# Fitting a nanobody to a DUF1566 protein

One phenylalanine on a loop of the target touches all three complementarity-determining regions (CDRs) of the starting nanobody. The target is a DUF1566 domain-containing protein from uncultured Thiodictyon sp., possibly a single domain of it.

Target sequence: MPIKSRKLQLDNVTGLIWEVKTADGGLRDQNNTYSWYNPDPATNGGSAGFLNFGVCTGGISCDTDGYVQAVNAQGLCGAADWRMPDPRELLSIVSNDRVSTIDLVYFPNSPAGSFVWSSSPYAGYSNAAWAVNFYDGSVNGYGKGGGVSVRLVRGGQ

Starting binder: EVQLQASGGGLVQAGGSLRLSCAASGRTSDIYVMAWFRQAPGKEREFVTAIRWKAGATSYTDSVKGRFTISRDNAKNTVYLEMNSLKPEDTAVYYCATVTKDNRFFGLSPDDFDYWGQGTQVTVSS

That residue is target Phe53, met by binder Val33, Ala50, Arg52, Ser59 and Phe106. The binder also covers target Phe50, while its CDR3 pairs with the target backbone at Gly143 and Gly145 and reaches target Tyr125. Numbering is sequential along each chain, and every swap is in the binder.

All structures and binding effects here are model predictions, so experiments might show something different.

## The binding loops

Q: Say we engineer leucine in place of Ala57 and glutamate in place of Ser109. Gain, loss, or no real change in binding?

A: A large predicted loss. Ala57 in CDR2 originally grazes the target's Phe53 loop, and Ser109 in CDR3 rests against target Tyr125. The variant cannot be placed reliably, and this trial cannot separate the swaps.

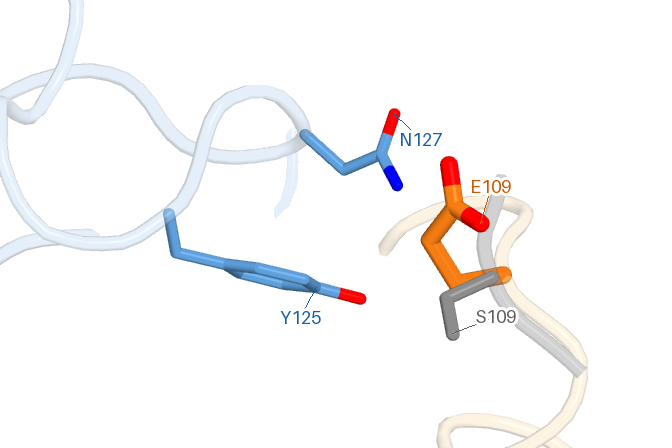
Glutamate in place of Ser109, overlaid on the earlier pose, with the old side chain gray, the new one orange, and target Tyr125 and Asn127 blue. The close-ups each come from a single predicted structure, whose polar contacts are dashed; the description keeps to bonds found in a majority of the models.

Q: Would tyrosine in place of Phe106 and glutamate in place of Asp112, both in CDR3, hurt how this binder sticks?

A: Yes, they are predicted to hurt. Phe106 lies against target Phe50, Phe53 and Gly145 and bonds to the Gly145 backbone, whereas tyrosine only brushes target Gly143. Glutamate loses Asp112's hydrogen bond to target Tyr125. A hydroxyl may suit the nonpolar patch poorly, but either swap could be responsible.

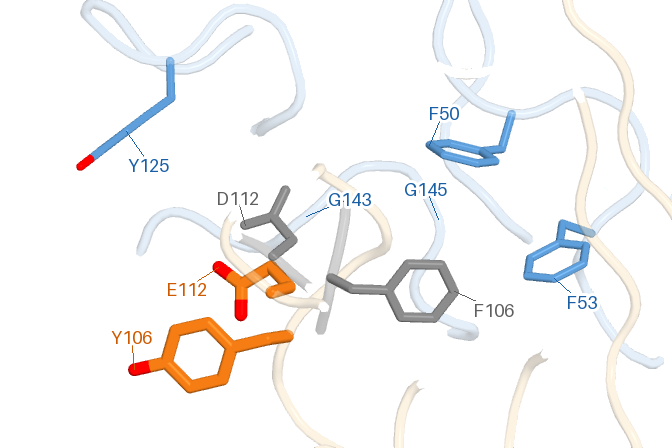
Tyrosine in place of Phe106 and glutamate in place of Asp112, with target Phe50, Phe53, Tyr125, Gly143 and Gly145.

Q: If we introduce aspartate in place of Tyr32 in CDR1, should we expect the binder to improve?

A: Yes, improvement is expected, and the swap is carried forward. Neither residue touches the target steadily, so direct contacts do not explain the gain. Elsewhere, binder Ala50 and Ser59 now meet target Phe50, and binder Phe105 reaches target Ala128.

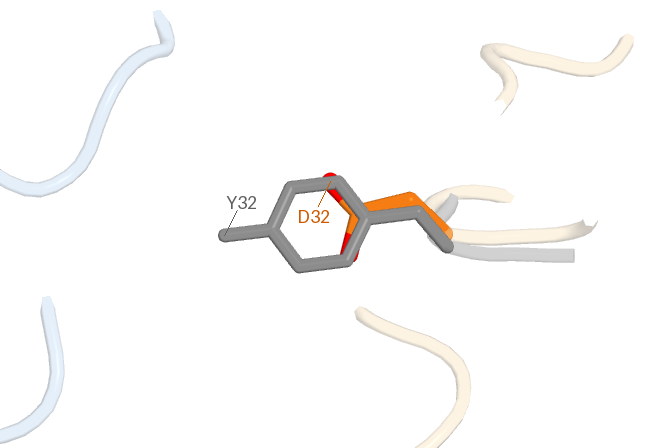
Aspartate in place of Tyr32, with no target residue near enough to draw.

## CDR3 along the target's tyrosines and glycines

Q: If leucine is adopted in place of Ser109, is it worth keeping?

A: No, predicted binding declines sharply. Serine skims target Tyr125 and Asn127, while leucine presses on target Tyr125 and Gly143. The binder shifts, and its Arg104 loses hold of target Tyr142 and Gly143. In this setting, the added bulk seems to disturb the backbone pairing.

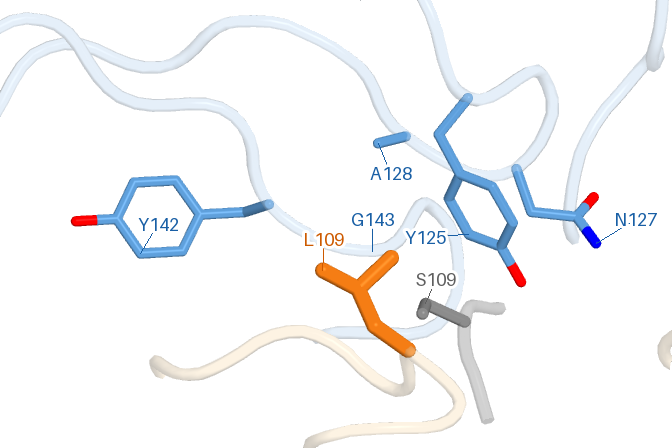
Leucine in place of Ser109, with the old binder overlaid on the new pose beside target Tyr125, Asn127, Tyr142 and Gly143.

Q: With alanine in place of Phe105 and asparagine in place of Asp112, does the variant bind less well than the best design so far?

A: Yes, far less well in the prediction, with no dependable pose. Alanine removes a ring that contacts target Tyr122, Tyr125, Ala128 and Gly141. Asparagine removes the charge from a hydrogen-bond partner of target Tyr125. Either change may contribute.

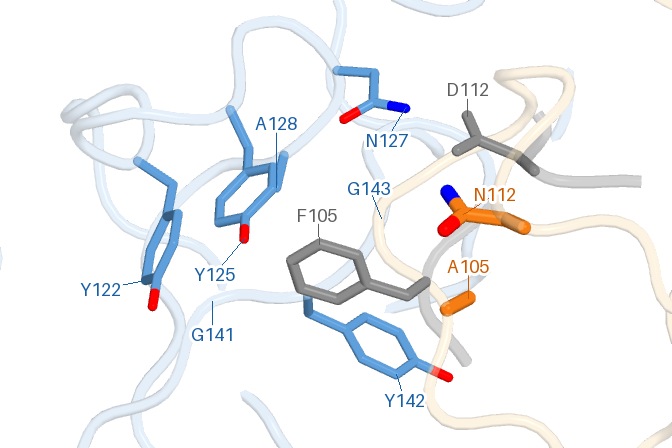
Alanine in place of Phe105 and asparagine in place of Asp112, with target Tyr122, Tyr125, Ala128 and Gly141.

Q: Could you say whether valine in place of Ser109 is favorable for binding?

A: It is predicted to be unfavorable. Of serine's light contacts with target Tyr125 and Asn127, valine keeps only the latter. Binder Ala50 and Ser59 slip off target Phe50, and binder Asp112 stops leaning on target Tyr125. The branched side chain apparently offers nothing in return.

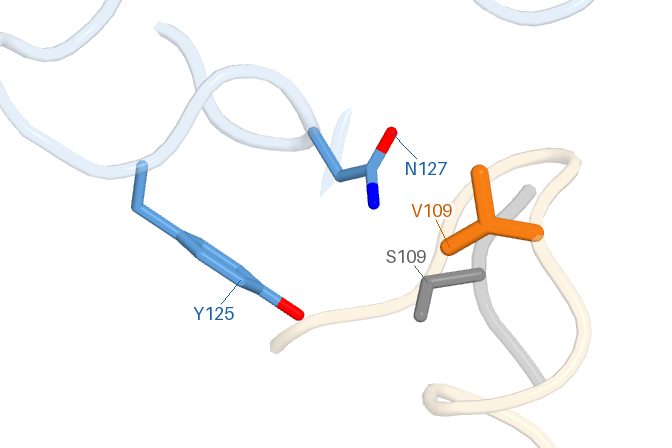
Valine in place of Ser109, with target Tyr125 and Asn127.

Q: Say we put glycine in place of Arg104. Gain, loss, or no real change?

A: A predicted loss. Arginine lies against target Tyr142 and pairs backbone to backbone with target Gly143, but glycine retains only a faint touch on Tyr142. Glycine could in principle make the same bond, so its flexibility and missing side chain may be what loosens the pairing.

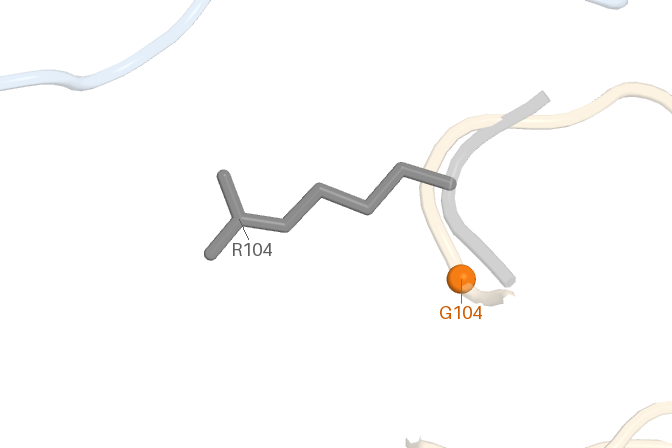
Glycine in place of Arg104, with the old binder overlaid on the new pose and no target residue near enough to draw.

Q: Would threonine in place of Phe105 hurt binding?

A: Yes, it is predicted to hurt badly. The phenyl ring spans target Tyr122, Tyr125, Ala128 and Gly141, whereas threonine makes no lasting contact. Neighboring binder Phe106 also loses its backbone bond to target Gly145, suggesting that the ring helps seat this stretch of CDR3.

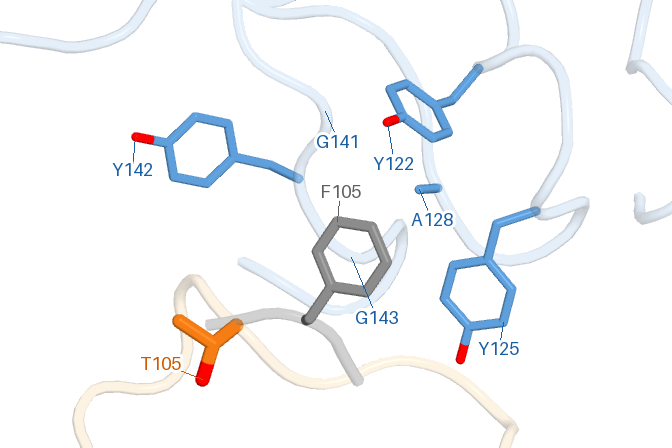
Threonine in place of Phe105, with target Tyr122, Tyr125, Ala128 and Gly141.

## Around the target's phenylalanine loop

Q: If we introduce proline in place of Ser59 in CDR2, should we expect improvement?

A: No, expect a steep decline. Serine sits against target Phe50 and Phe53 and hydrogen-bonds to the backbone of target Leu51. The variant finds no convincing placement, plausibly because proline cannot donate a hydrogen bond and constrains the backbone.

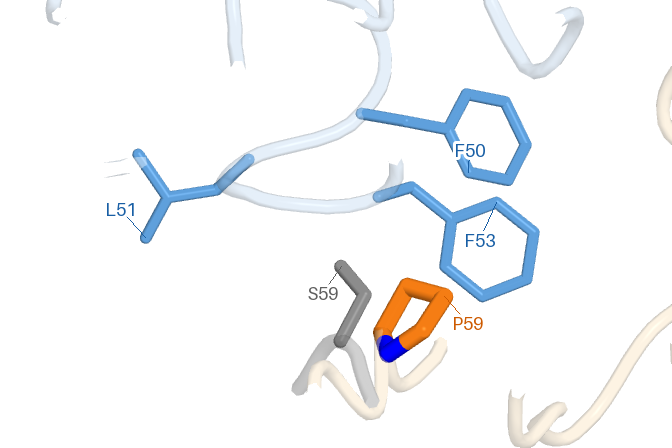
Proline in place of Ser59, with target Phe50, Leu51 and Phe53.

Q: If proline is adopted in place of Leu108 in CDR3, is it worth keeping?

A: Yes, predicted binding improves, and it joins Asp32 in the best design so far. Proline gives up leucine's backbone hydrogen bond to target Asn127, but keeps contact with target Phe50 and adds target Gly49. Its compact ring may fit closely against the glycine while steadying CDR3.

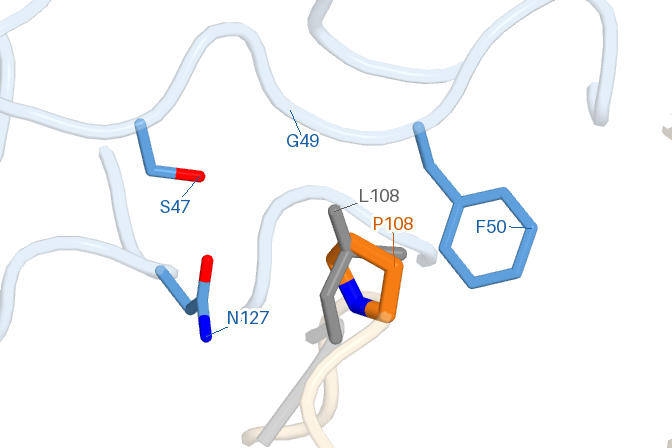
Proline in place of Leu108, with target Ser47, Gly49, Phe50 and Asn127.

Q: With valine in place of Thr58 and leucine in place of Ser109, does the variant bind less well than the best design so far?

A: Yes, less well as modelled. In CDR2, valine grazes target Asn52 and Phe53 just as threonine does. Leucine trades serine's light contacts with target Tyr125 and Asn127 for one with Ser126, and binder Phe105 leaves target Tyr122. Neither nonpolar replacement appears to find a snug fit.

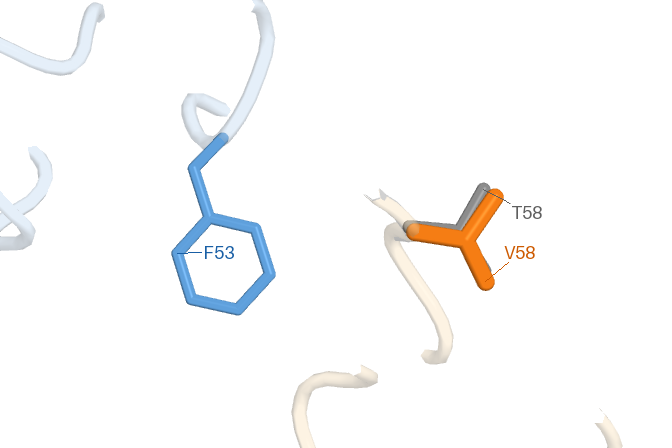
Valine in place of Thr58, with target Phe53.

## The two aromatic patches and their edges

Q: Is histidine in place of Phe105 a favorable change?

A: No, it is predicted to be strongly unfavorable. Histidine bonds to the backbone of target Gly141 and meets target Tyr142, but abandons phenylalanine's contacts with target Tyr122, Tyr125 and Ala128. Binder Pro108 also loses target Gly49. A smaller, polar ring seems a poor substitute even with a new hydrogen bond.

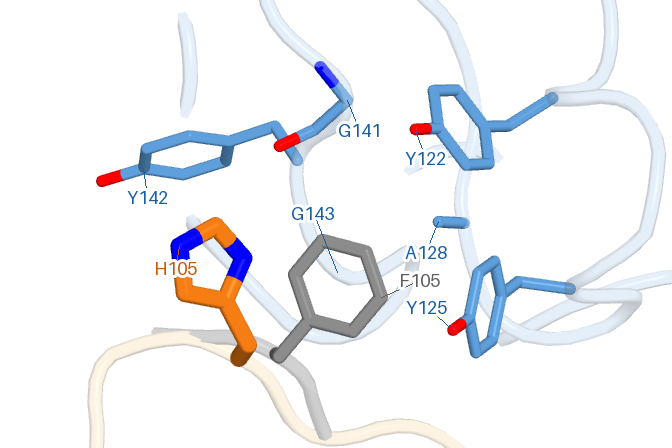
Histidine in place of Phe105, with target Tyr122, Tyr125, Ala128, Gly141 and Tyr142.

Q: Say we engineer threonine in place of Asp112. Gain, loss, or no real change?

A: No real change is predicted, and the swap is not kept. Aspartate hydrogen-bonds to target Tyr125 and Asn127, while threonine simply rests on Asn127. Binder Phe105 loses target Tyr122 and Tyr125, but the backbone of binder Ser109 gains a bond to target Asn127, which may compensate.

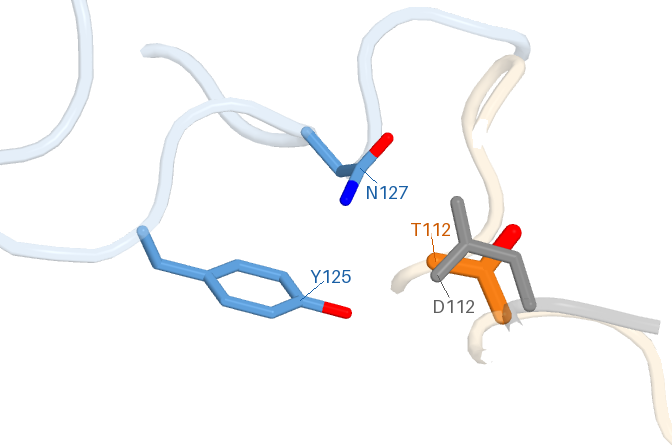
Threonine in place of Asp112, with target Tyr125 and Asn127.

Q: Would isoleucine in place of Ala57 hurt how the binder sticks?

A: Yes, the predicted harm is large. Alanine lightly touches target Phe53, Gly54 and Val55. Isoleucine presses on that phenylalanine, while binder Phe105 loses target Tyr122. These contacts hardly explain so large a drop, though limited room here would also fit the earlier trial containing Leu57.

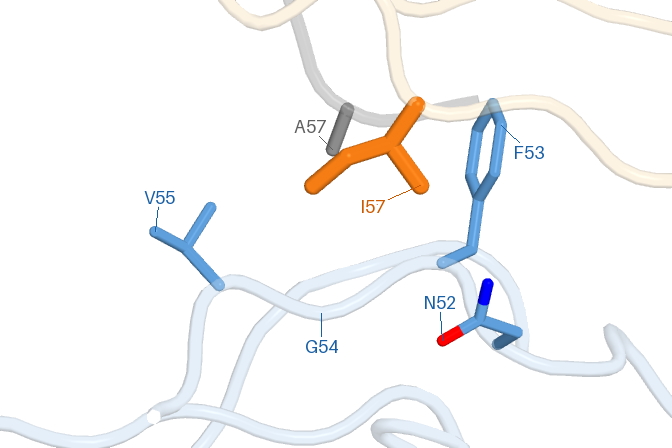
Isoleucine in place of Ala57, with target Asn52, Phe53, Gly54 and Val55.

Q: If we introduce asparagine in place of Ala50 and phenylalanine in place of Pro108, should the binder improve?

A: No, expect a large decline. Asparagine loses alanine's contacts with target Phe50 and Phe53. Phenylalanine drops proline's contact with target Gly49 and spreads over target Phe50, Phe53, Gly145 and Gly146. The binder shifts, breaking its Arg52 bond to target Phe53. Either larger residue could be crowding the patch.

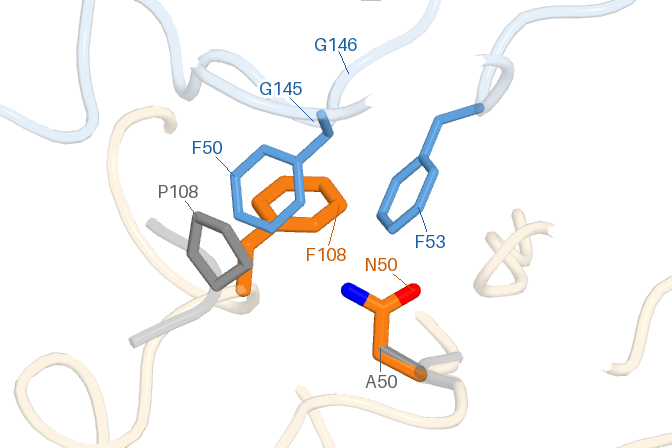
Asparagine in place of Ala50 and phenylalanine in place of Pro108, with the old binder overlaid on the new pose beside target Phe50, Phe53, Gly145 and Gly146.

## The end of CDR3 and target Asn127

Q: If we adopt leucine in place of Ser109 and glycine in place of Asp112, are they worth keeping?

A: Yes, predicted binding improves, and both are carried forward. Where serine only skims the target, leucine settles against target Ser126 and Asn127 and bonds to Asn127 through its backbone. Glycine gives up aspartate's bonds to target Tyr125 and Asn127, but binder Asp111 now bonds to that asparagine. Binder Phe105 exchanges its packing against target Tyr122, Tyr125 and Ala128 for a backbone bond to Tyr125.

Both earlier trials with Leu109 retain Asp112 and fare worse, so glycine may supply the room or flexibility that leucine needs. Glycine is untested alone, and the credit belongs to the pair.

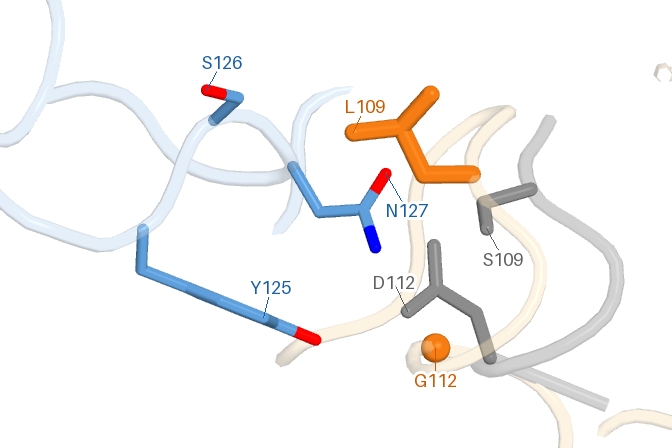
Leucine in place of Ser109 and glycine in place of Asp112, with target Tyr125, Ser126 and Asn127.

Q: With tyrosine in place of Asp111, does the variant bind less well than the best design so far?

A: Yes, computed binding is much poorer. Aspartate hydrogen-bonds to target Asn127, while the tyrosine variant has no trustworthy pose. A bulky ring probably cannot reproduce the short carboxylate's geometry.

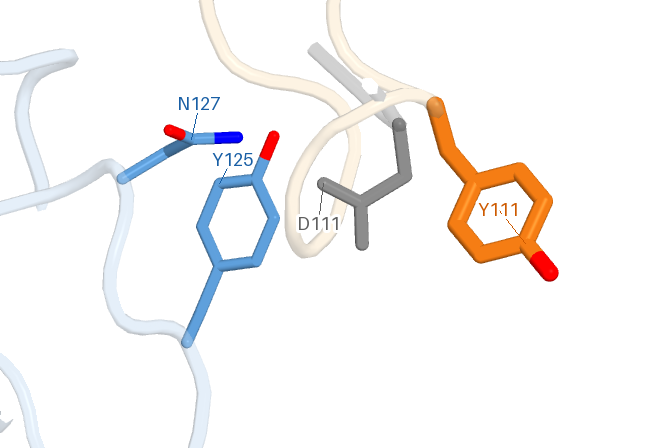
Tyrosine in place of Asp111, overlaid on the earlier pose, with target Tyr125 and Asn127.

## The whole interface

The best design overall carries aspartate in place of Tyr32, proline in place of Leu108, leucine in place of Ser109 and glycine in place of Asp112. It is predicted to bind far better than the start, with a confidently modelled interface.

Final binder: EVQLQASGGGLVQAGGSLRLSCAASGRTSDIDVMAWFRQAPGKEREFVTAIRWKAGATSYTDSVKGRFTISRDNAKNTVYLEMNSLKPEDTAVYYCATVTKDNRFFGPLPDGFDYWGQGTQVTVSS

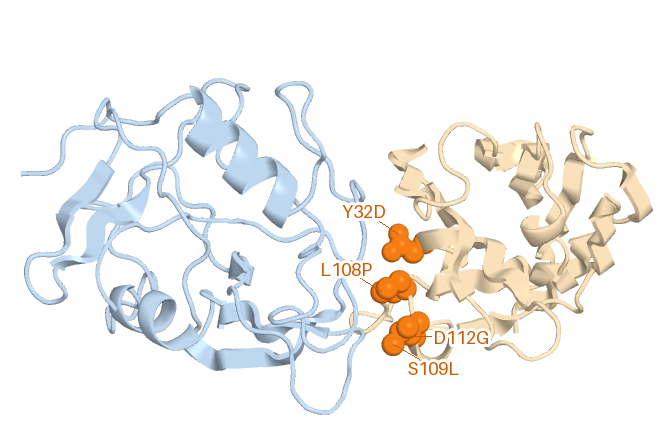
The final complex, with the target pale blue, the binder pale orange and the changed side chains as orange spheres.

The predictions favor a binder that encloses target Phe50 and Phe53 with nonpolar side chains: Val33, Phe47, Phe106 and a compact Pro108. Beside these, they favor small residues at binder positions 50 and 57, with Arg52 and Ser59 bonding to the target backbone. Along the target's Gly141 to Gly146 stretch, they favor backbone pairing by binder Arg104 and Phe106, with phenylalanine between them. At target Asn127, they favor binder Leu109 together with Gly112, plus the short, acidic Asp111. Away from the contact surface, binder Asp32 is preferred to tyrosine for unclear reasons.

The predictions argue against bulk at binder position 57, proline at 59, glycine at 104, smaller or polar residues at 105, tyrosine at 111, and enlarging 109 while Asp112 remains.